# Reviewing a minibinder against phosphoglycolate phosphatase

A tyrosine at the end of a helix stood out among the lysines and aliphatic side chains of this site on phosphoglycolate phosphatase, from unclassified Candidatus Omnitrophota. Every structure and binding effect described here was predicted by computation, not measured.

Target sequence: MNTKKLFIFDLDGTIADAYTAIWKSLNFTRKRFGLEPVSYNESKRKVGRGDRLFMEMFFPNDRMDEALDIYRKHHKKALVIYSKQKKNAKKVLNRLHKKSCLLAIASNRPYYFTKVILKALDMKKYFNIMACADKIGSVKPDPGMLYYILRKLHVKIQDAVFIGDMDIDMETAKRAKMDAVFITGGSSSLNSVKKYKNKKVIRSLEEVLKLAS

Starting minibinder, 93 residues: DEEEAREARREFRRRLRLLAEALPEDIDEDDDDDDDDDSFDFDEMEEEYFELIEDLLEELAEGNEDLYEDLQEFYDDMRDELREFFRRFRRRR

Backbone model:
Amino acid sequence: MNTKKLFIFDLDGTIADAYTAIWKSLNFTRKRFGLEPVSYNESKRKVGRGDRLFMEMFFPNDRMDEALDIYRKHHKKALVIYSKQKKNAKKVLNRLHKKSCLLAIASNRPYYFTKVILKALDMKKYFNIMACADKIGSVKPDPGMLYYILRKLHVKIQDAVFIGDMDIDMETAKRAKMDAVFITGGSSSLNSVKKYKNKKVIRSLEEVLKLAS
Amino acid sequence: DEEEAREARREFRRRLRLLAEALPEDIDEDDDDDDDDDSFDFDEMEEEYFELIEDLLEELAEGNEDLYEDLQEFYDDMRDELREFFRRFRRRR
Repeated sequence: MNTKKLFIFDLDGTIADAYTAIWKSLNFTRKRFGLEPVSYNESKRKVGRGDRLFMEMFFPNDRMDEALDIYRKHHKKALVIYSKQKKNAKKVLNRLHKKSCLLAIASNRPYYFTKVILKALDMKKYFNIMACADKIGSVKPDPGMLYYILRKLHVKIQDAVFIGDMDIDMETAKRAKMDAVFITGGSSSLNSVKKYKNKKVIRSLEEVLKLAS
Repeated sequence: DEEEAREARREFRRRLRLLAEALPEDIDEDDDDDDDDDSFDFDEMEEEYFELIEDLLEELAEGNEDLYEDLQEFYDDMRDELREFFRRFRRRR
């Protein structure tokens, strides 16, 4: 894998750990519906498809707008309180920035909440662009977010890499024909991405620094 | 660990500023409705706010009991200022 100029990150499970915030907001909302709480692990396994599809797995369809409204109002505050960086994420972003690398987000999470997380973690300043599903009109595994980022930043696809923690991220990169890095410790197991042959597997975010000049 | 405690206090203060930014800004337009049963409950908002702050102490401490006690002492020293902030916030609304 050649030296890269553009590092595109997924957010949840890759540079941010917002799983507690999601879990707290989910169960806050379920309580208002008279429903039993779900476990942290059940919540975490469903993250990555955007908040509407996430909530559809846990609430009746005929009350989805009500559930989303309650969830989103709570989630503004929950993300400020419970968001954590993935180990060494801020340090890695700072080092890439100092090497004059371009940094981008590609996330199925809504743009507003992506911004809240990045501000909560004091990471927003590192990113040249944020491509979020609700703003771009493209949902991973559709490669549209990656193409949008390349176009806006004037970077050739061979000079970019997409780093993610989910099988959906690997599929997105495959469809875009972009080099991909899978990081362990997020939502998807290493087993679930075995079929993606053209990827690099890392266990620490610091390992992406080897791809920068 | 003095440096770890100092960093945690700095982060606690930073997160509090962001939480304050998440407070409702445009309540006044809807709070003047005389017959509306959905009036804004400042007491409930204040209670939720302080509950979230106490959760933040636990999140930043990450199970380190000495760090939690340091953060709690730091929070105790600023609690009166936070209550005054909410008294002023309520009066302005």

That tyrosine, target Y82, met D55 and E59 of the binder's second helix. Binder L19, L52 and L56 gathered around target I81, while binder E48 paired with target K77. From the binder's first helix, R14 and R15 hydrogen-bonded to the target backbone. Each step was compared with the baseline, meaning the best design up to that point.

## Step 1: D55I

D55I brought a predicted gain and entered the baseline. The aspartate had touched and hydrogen-bonded to target Y82, whereas isoleucine lay against both I81 and Y82. Covering this hydrophobic pair probably outweighed the lost bond. Elsewhere, a salt bridge formed between binder R14 and target D122, and another disappeared between binder E21 and target K119.

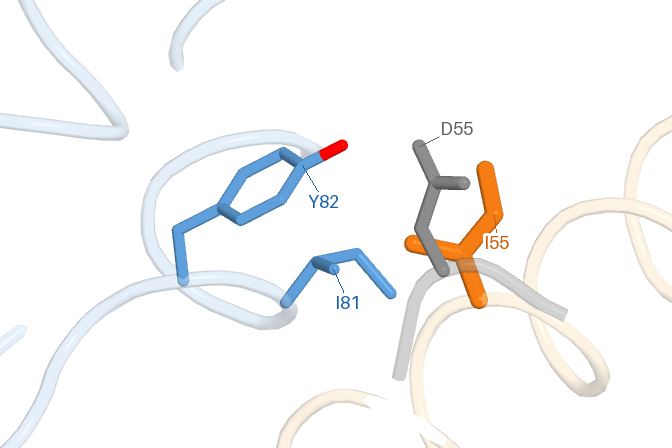
D55I beside target I81 and Y82, with the old side chain gray, the new one orange and target residues blue. The close-ups each come from a single predicted structure, whose polar contacts are dashed; the text follows the consensus of the predictions, so the two can differ.

## Step 2: Y49H

Y49H produced a predicted loss and was dropped. The second-helix tyrosine had made no lasting target contact. Histidine reached target K77, and binder E48 lost its salt bridge to that lysine, suggesting that the new contact displaced a more useful one.

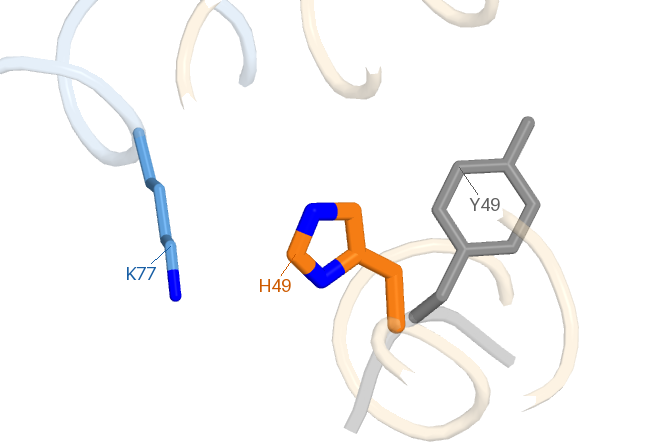
Y49H beside target K77.

## Step 3: Y75L

Y75L left predicted binding essentially unchanged, so the baseline stood. Neither side chain engaged the target from this position in the third helix.

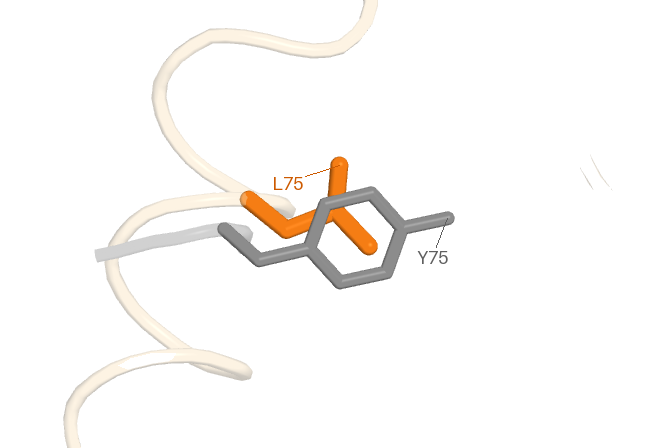
Y75L, with no target residue near enough to draw.

## Step 4: R15F

With R15F came a large predicted loss, and the mutation was discarded. Arginine had rested against target V80 and hydrogen-bonded to the backbone of V80 and S83. The variant could not be placed reliably on the target, plausibly because phenylalanine cannot donate hydrogen bonds to the carbonyls exposed where a helix ends.

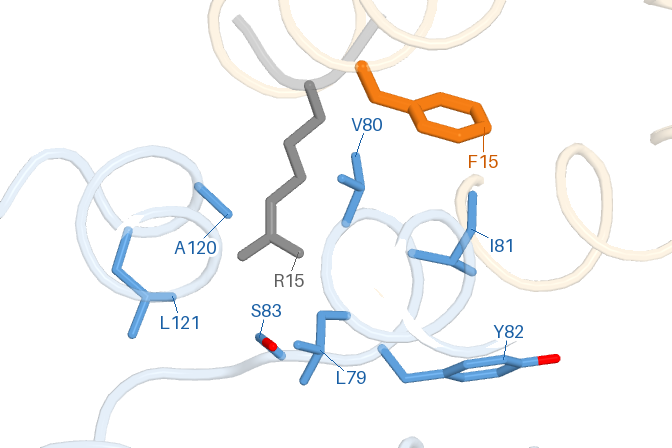
R15F laid onto the earlier design's pose, near target residues including V80, I81, S83 and A120.

## Step 5: L19A

L19A caused a large predicted loss and was not kept. This first-helix leucine had touched target K77 and I81, and with alanine no dependable binding arrangement emerged. A methyl group was probably too small to fill the space between them.

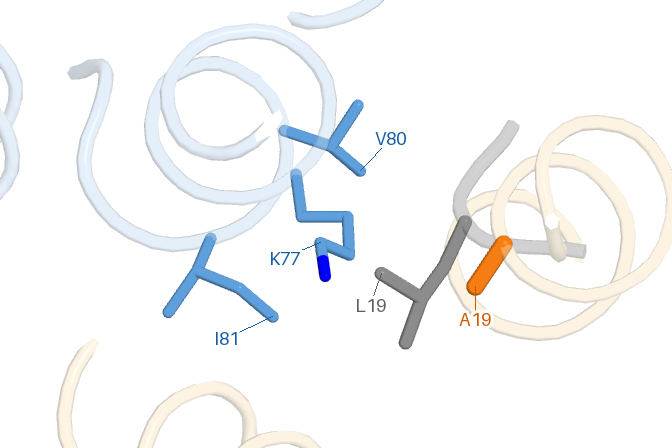
L19A laid onto the earlier design's pose, with target K77, V80 and I81.

## Step 6: L23F

L23F gave a predicted gain and joined D55I in the baseline. From the loop after the first helix, leucine had only grazed target K77, while phenylalanine settled against it. The broad ring may have covered more of the lysine's hydrocarbon stem. Binder R14 also lost a potentially repulsive approach to target K90 that had appeared with D55I.

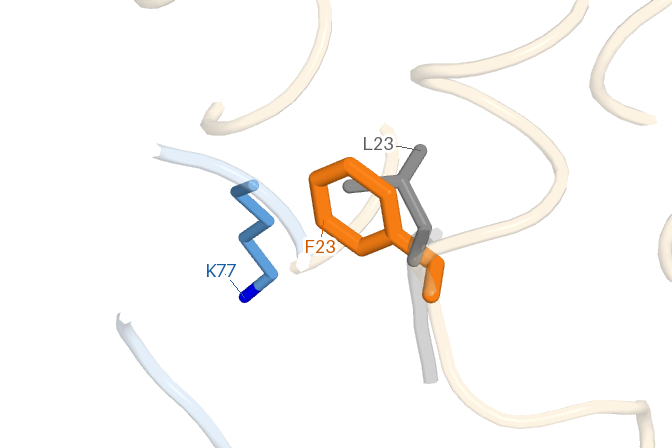
L23F beside target K77.

## Step 7: E54Q

E54Q registered a predicted loss and was set aside. Neither residue held a target contact from this second-helix position. Elsewhere, binder A22 withdrew from target K76 and K77, binder Y49 met K77, and binder R14 lost its hydrogen bond to the target K119 backbone. The contacts did not reveal why these changes followed.

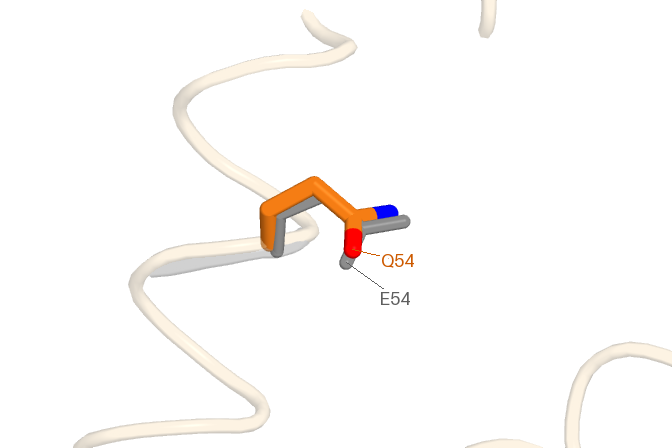
E54Q, with no target residue within drawing range.

## Step 8: F40Y

F40Y made no appreciable difference to the prediction and was not adopted. Neither ring at this loop position engaged the target. Binder R14 again lost its bond to the target K119 backbone, which suggested that this bond alone mattered little.

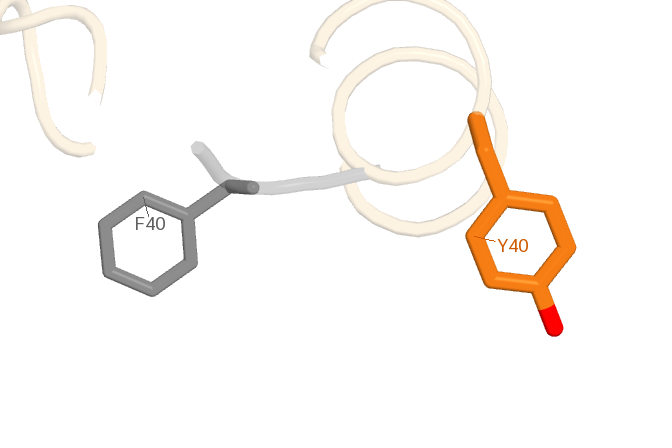
F40Y, with the old binder laid onto the new pose and no target residue close enough to show.

## Step 9: F23Q

A large predicted loss followed F23Q, so phenylalanine stayed. Where the ring had leaned on target K77, glutamine merely brushed K77 and Y112. Binder A22 also lost touch with K77, and binder R14 again approached target K90. Together with step 6, this pointed to a preference for a large nonpolar surface here.

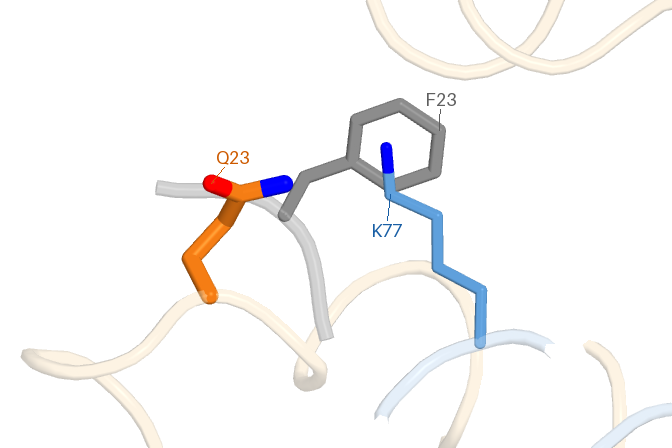
F23Q beside target K77.

## Step 10: E59V

E59V was predicted to be roughly neutral, and the baseline was retained. The second-helix glutamate had touched target Y82 and held K84 through a salt bridge and a backbone hydrogen bond. Valine contacted target I81 and Y82 instead, and binder E62 also lost its salt bridge to K84. Added hydrophobic contact may have offset the missing charge pairs.

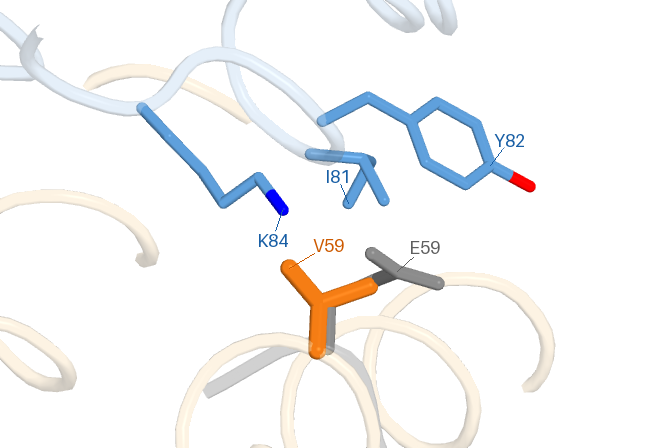
E59V with target I81, Y82 and K84.

## Step 11: E48A

E48A led to a large predicted loss and was rejected. Glutamate had lain along target K77 and paired with its charge, but alanine offered neither interaction. The binder shifted, with its A22 and F23 leaving K77 and its Y49 moving in. The salt bridge therefore appeared to help hold the surrounding contacts in register.

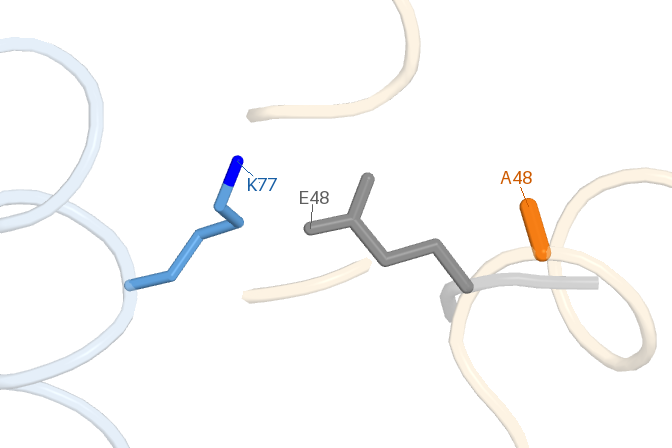
E48A beside target K77.

## Step 12: A22E

For A22E the predicted loss was large, and alanine remained. That small first-helix residue had fitted against target K76 and K77. Glutamate kept the K76 contact and hydrogen-bonded to target Y112, but left K77 and formed no salt bridge with either lysine. The spot seemed better suited to a compact nonpolar group, despite the positive charges nearby.

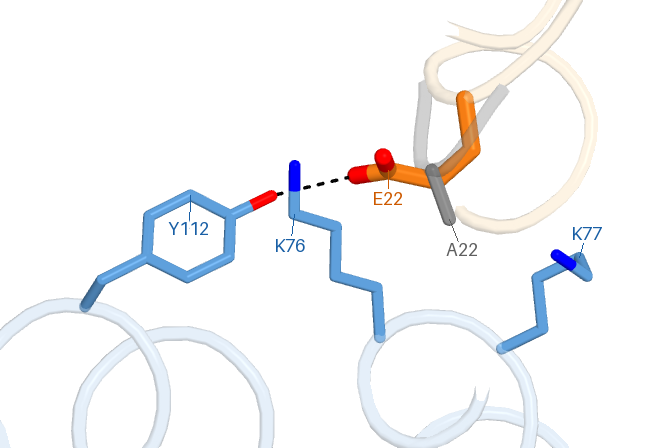
A22E with target K76, K77 and Y112.

## Step 13: R15E

R15E resulted in a large predicted loss and went no further. Arginine's bonds to the backbone of target V80 and S83 gave way to a complex that could not be modelled with confidence. Like phenylalanine, charged glutamate lacks a side-chain hydrogen-bond donor, which could explain both results.

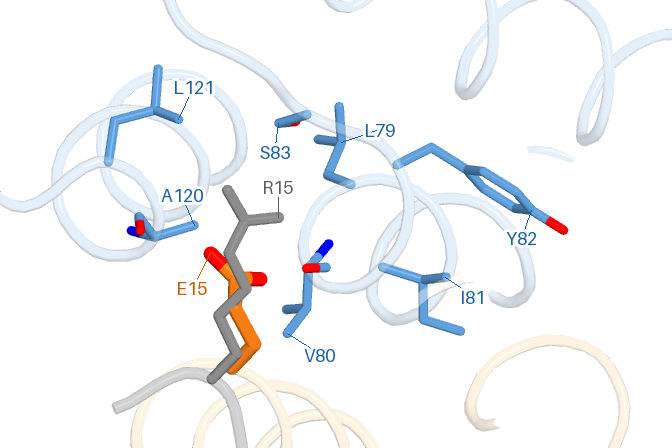
R15E laid onto the earlier design's pose, near target residues including V80, I81, S83 and A120.

## Step 14: L19Q

L19Q incurred a large predicted loss, leaving the baseline intact. Leucine had nestled among target K77, V80 and I81, whereas the variant's placement was uncertain. Since glutamine offers bulk but is polar, and alanine is nonpolar but small, the position apparently needed both size and hydrophobicity.

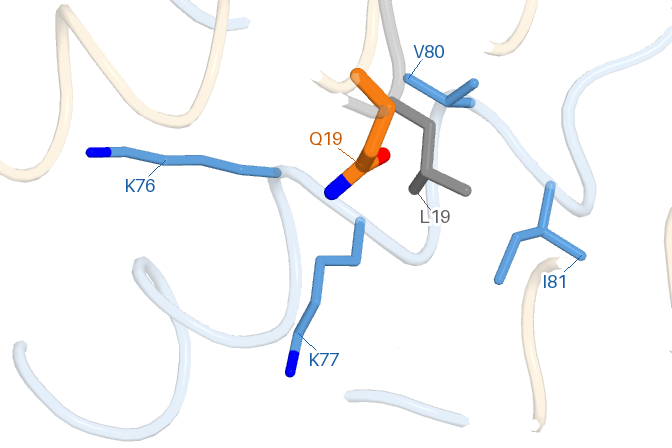
L19Q with target K76, K77, V80 and I81.

## Step 15: E11G

E11G yielded neither a clear predicted gain nor a loss and was not carried forward. The first-helix glutamate had only skimmed target A120, and glycine made no persistent contact. Binder R14 lost its bonds to the backbone of target K119 and A120, seemingly at little cost.

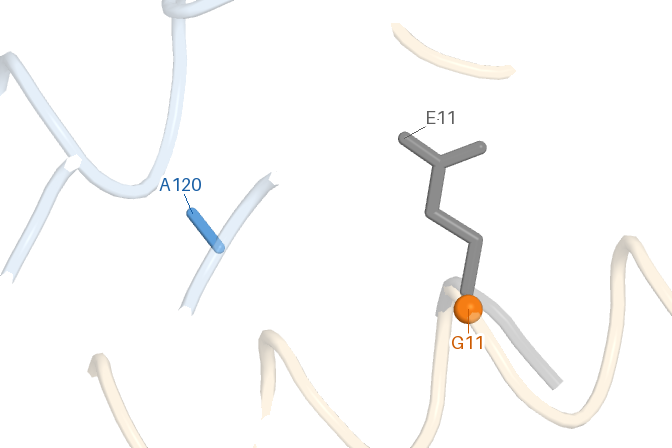
E11G beside target A120.

## Step 16: L18T

L18T showed a large predicted loss, and leucine was kept. From the first helix it had spanned target V80, K119 and A120, but threonine reached only V80 and A120. Binder L19 also lost contact with target I81. A shorter, more polar side chain probably loosened the hydrophobic center, and a restored salt bridge between binder E21 and target K119 did not compensate.

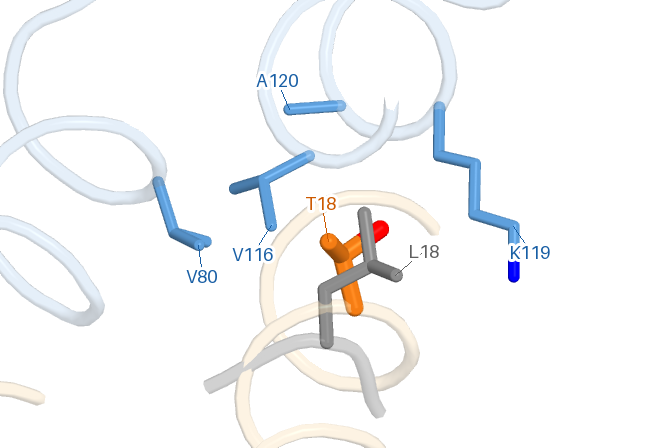
L18T with target V80, V116, K119 and A120.

## The final design: D55I+L23F

The best design was D55I+L23F, a large predicted gain over the start.

Final sequence: DEEEAREARREFRRRLRLLAEAFPEDIDEDDDDDDDDDSFDFDEMEEEYFELIEILLEELAEGNEDLYEDLQEFYDDMRDELREFFRRFRRRR

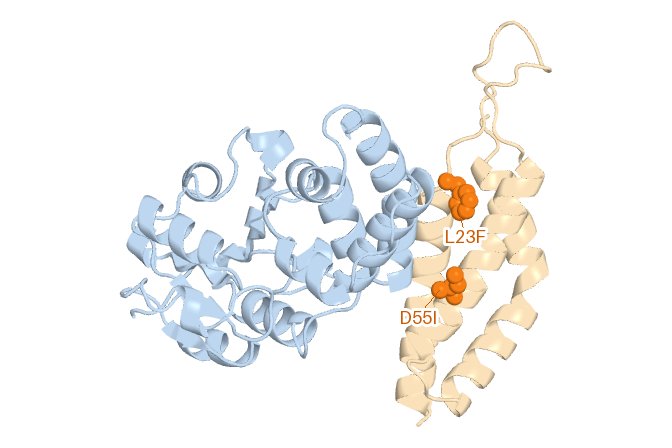
The final complex, with the target pale blue, the binder pale orange and the D55I+L23F side chains as orange spheres.

## What this target wants from a binder

The predictions favored a hydrophobic center over target V80, I81 and Y82. Binder L18 and L19 supplied leucine-sized bulk, and isoleucine did better than aspartate at position 55. Binder L52 and L56 also touched this patch but were never varied. Beside it, the models favored arginine at binder position 15, donating hydrogen bonds to the backbone of target V80 and S83.

Target K77 was best treated as both a charge and a nonpolar surface, with an acid at binder position 48, an aromatic ring at 23 and a small side chain at 22. Binder positions 11, 40, 59 and 75 each tolerated the one substitution tried.

The predictions argued against shrinking the central leucines or making them polar, replacing binder R15, removing or disturbing the E48 salt bridge, and putting long polar side chains at binder positions 22 or 23. Even positions without target contact deserved checking, as the predicted loss from E54Q showed.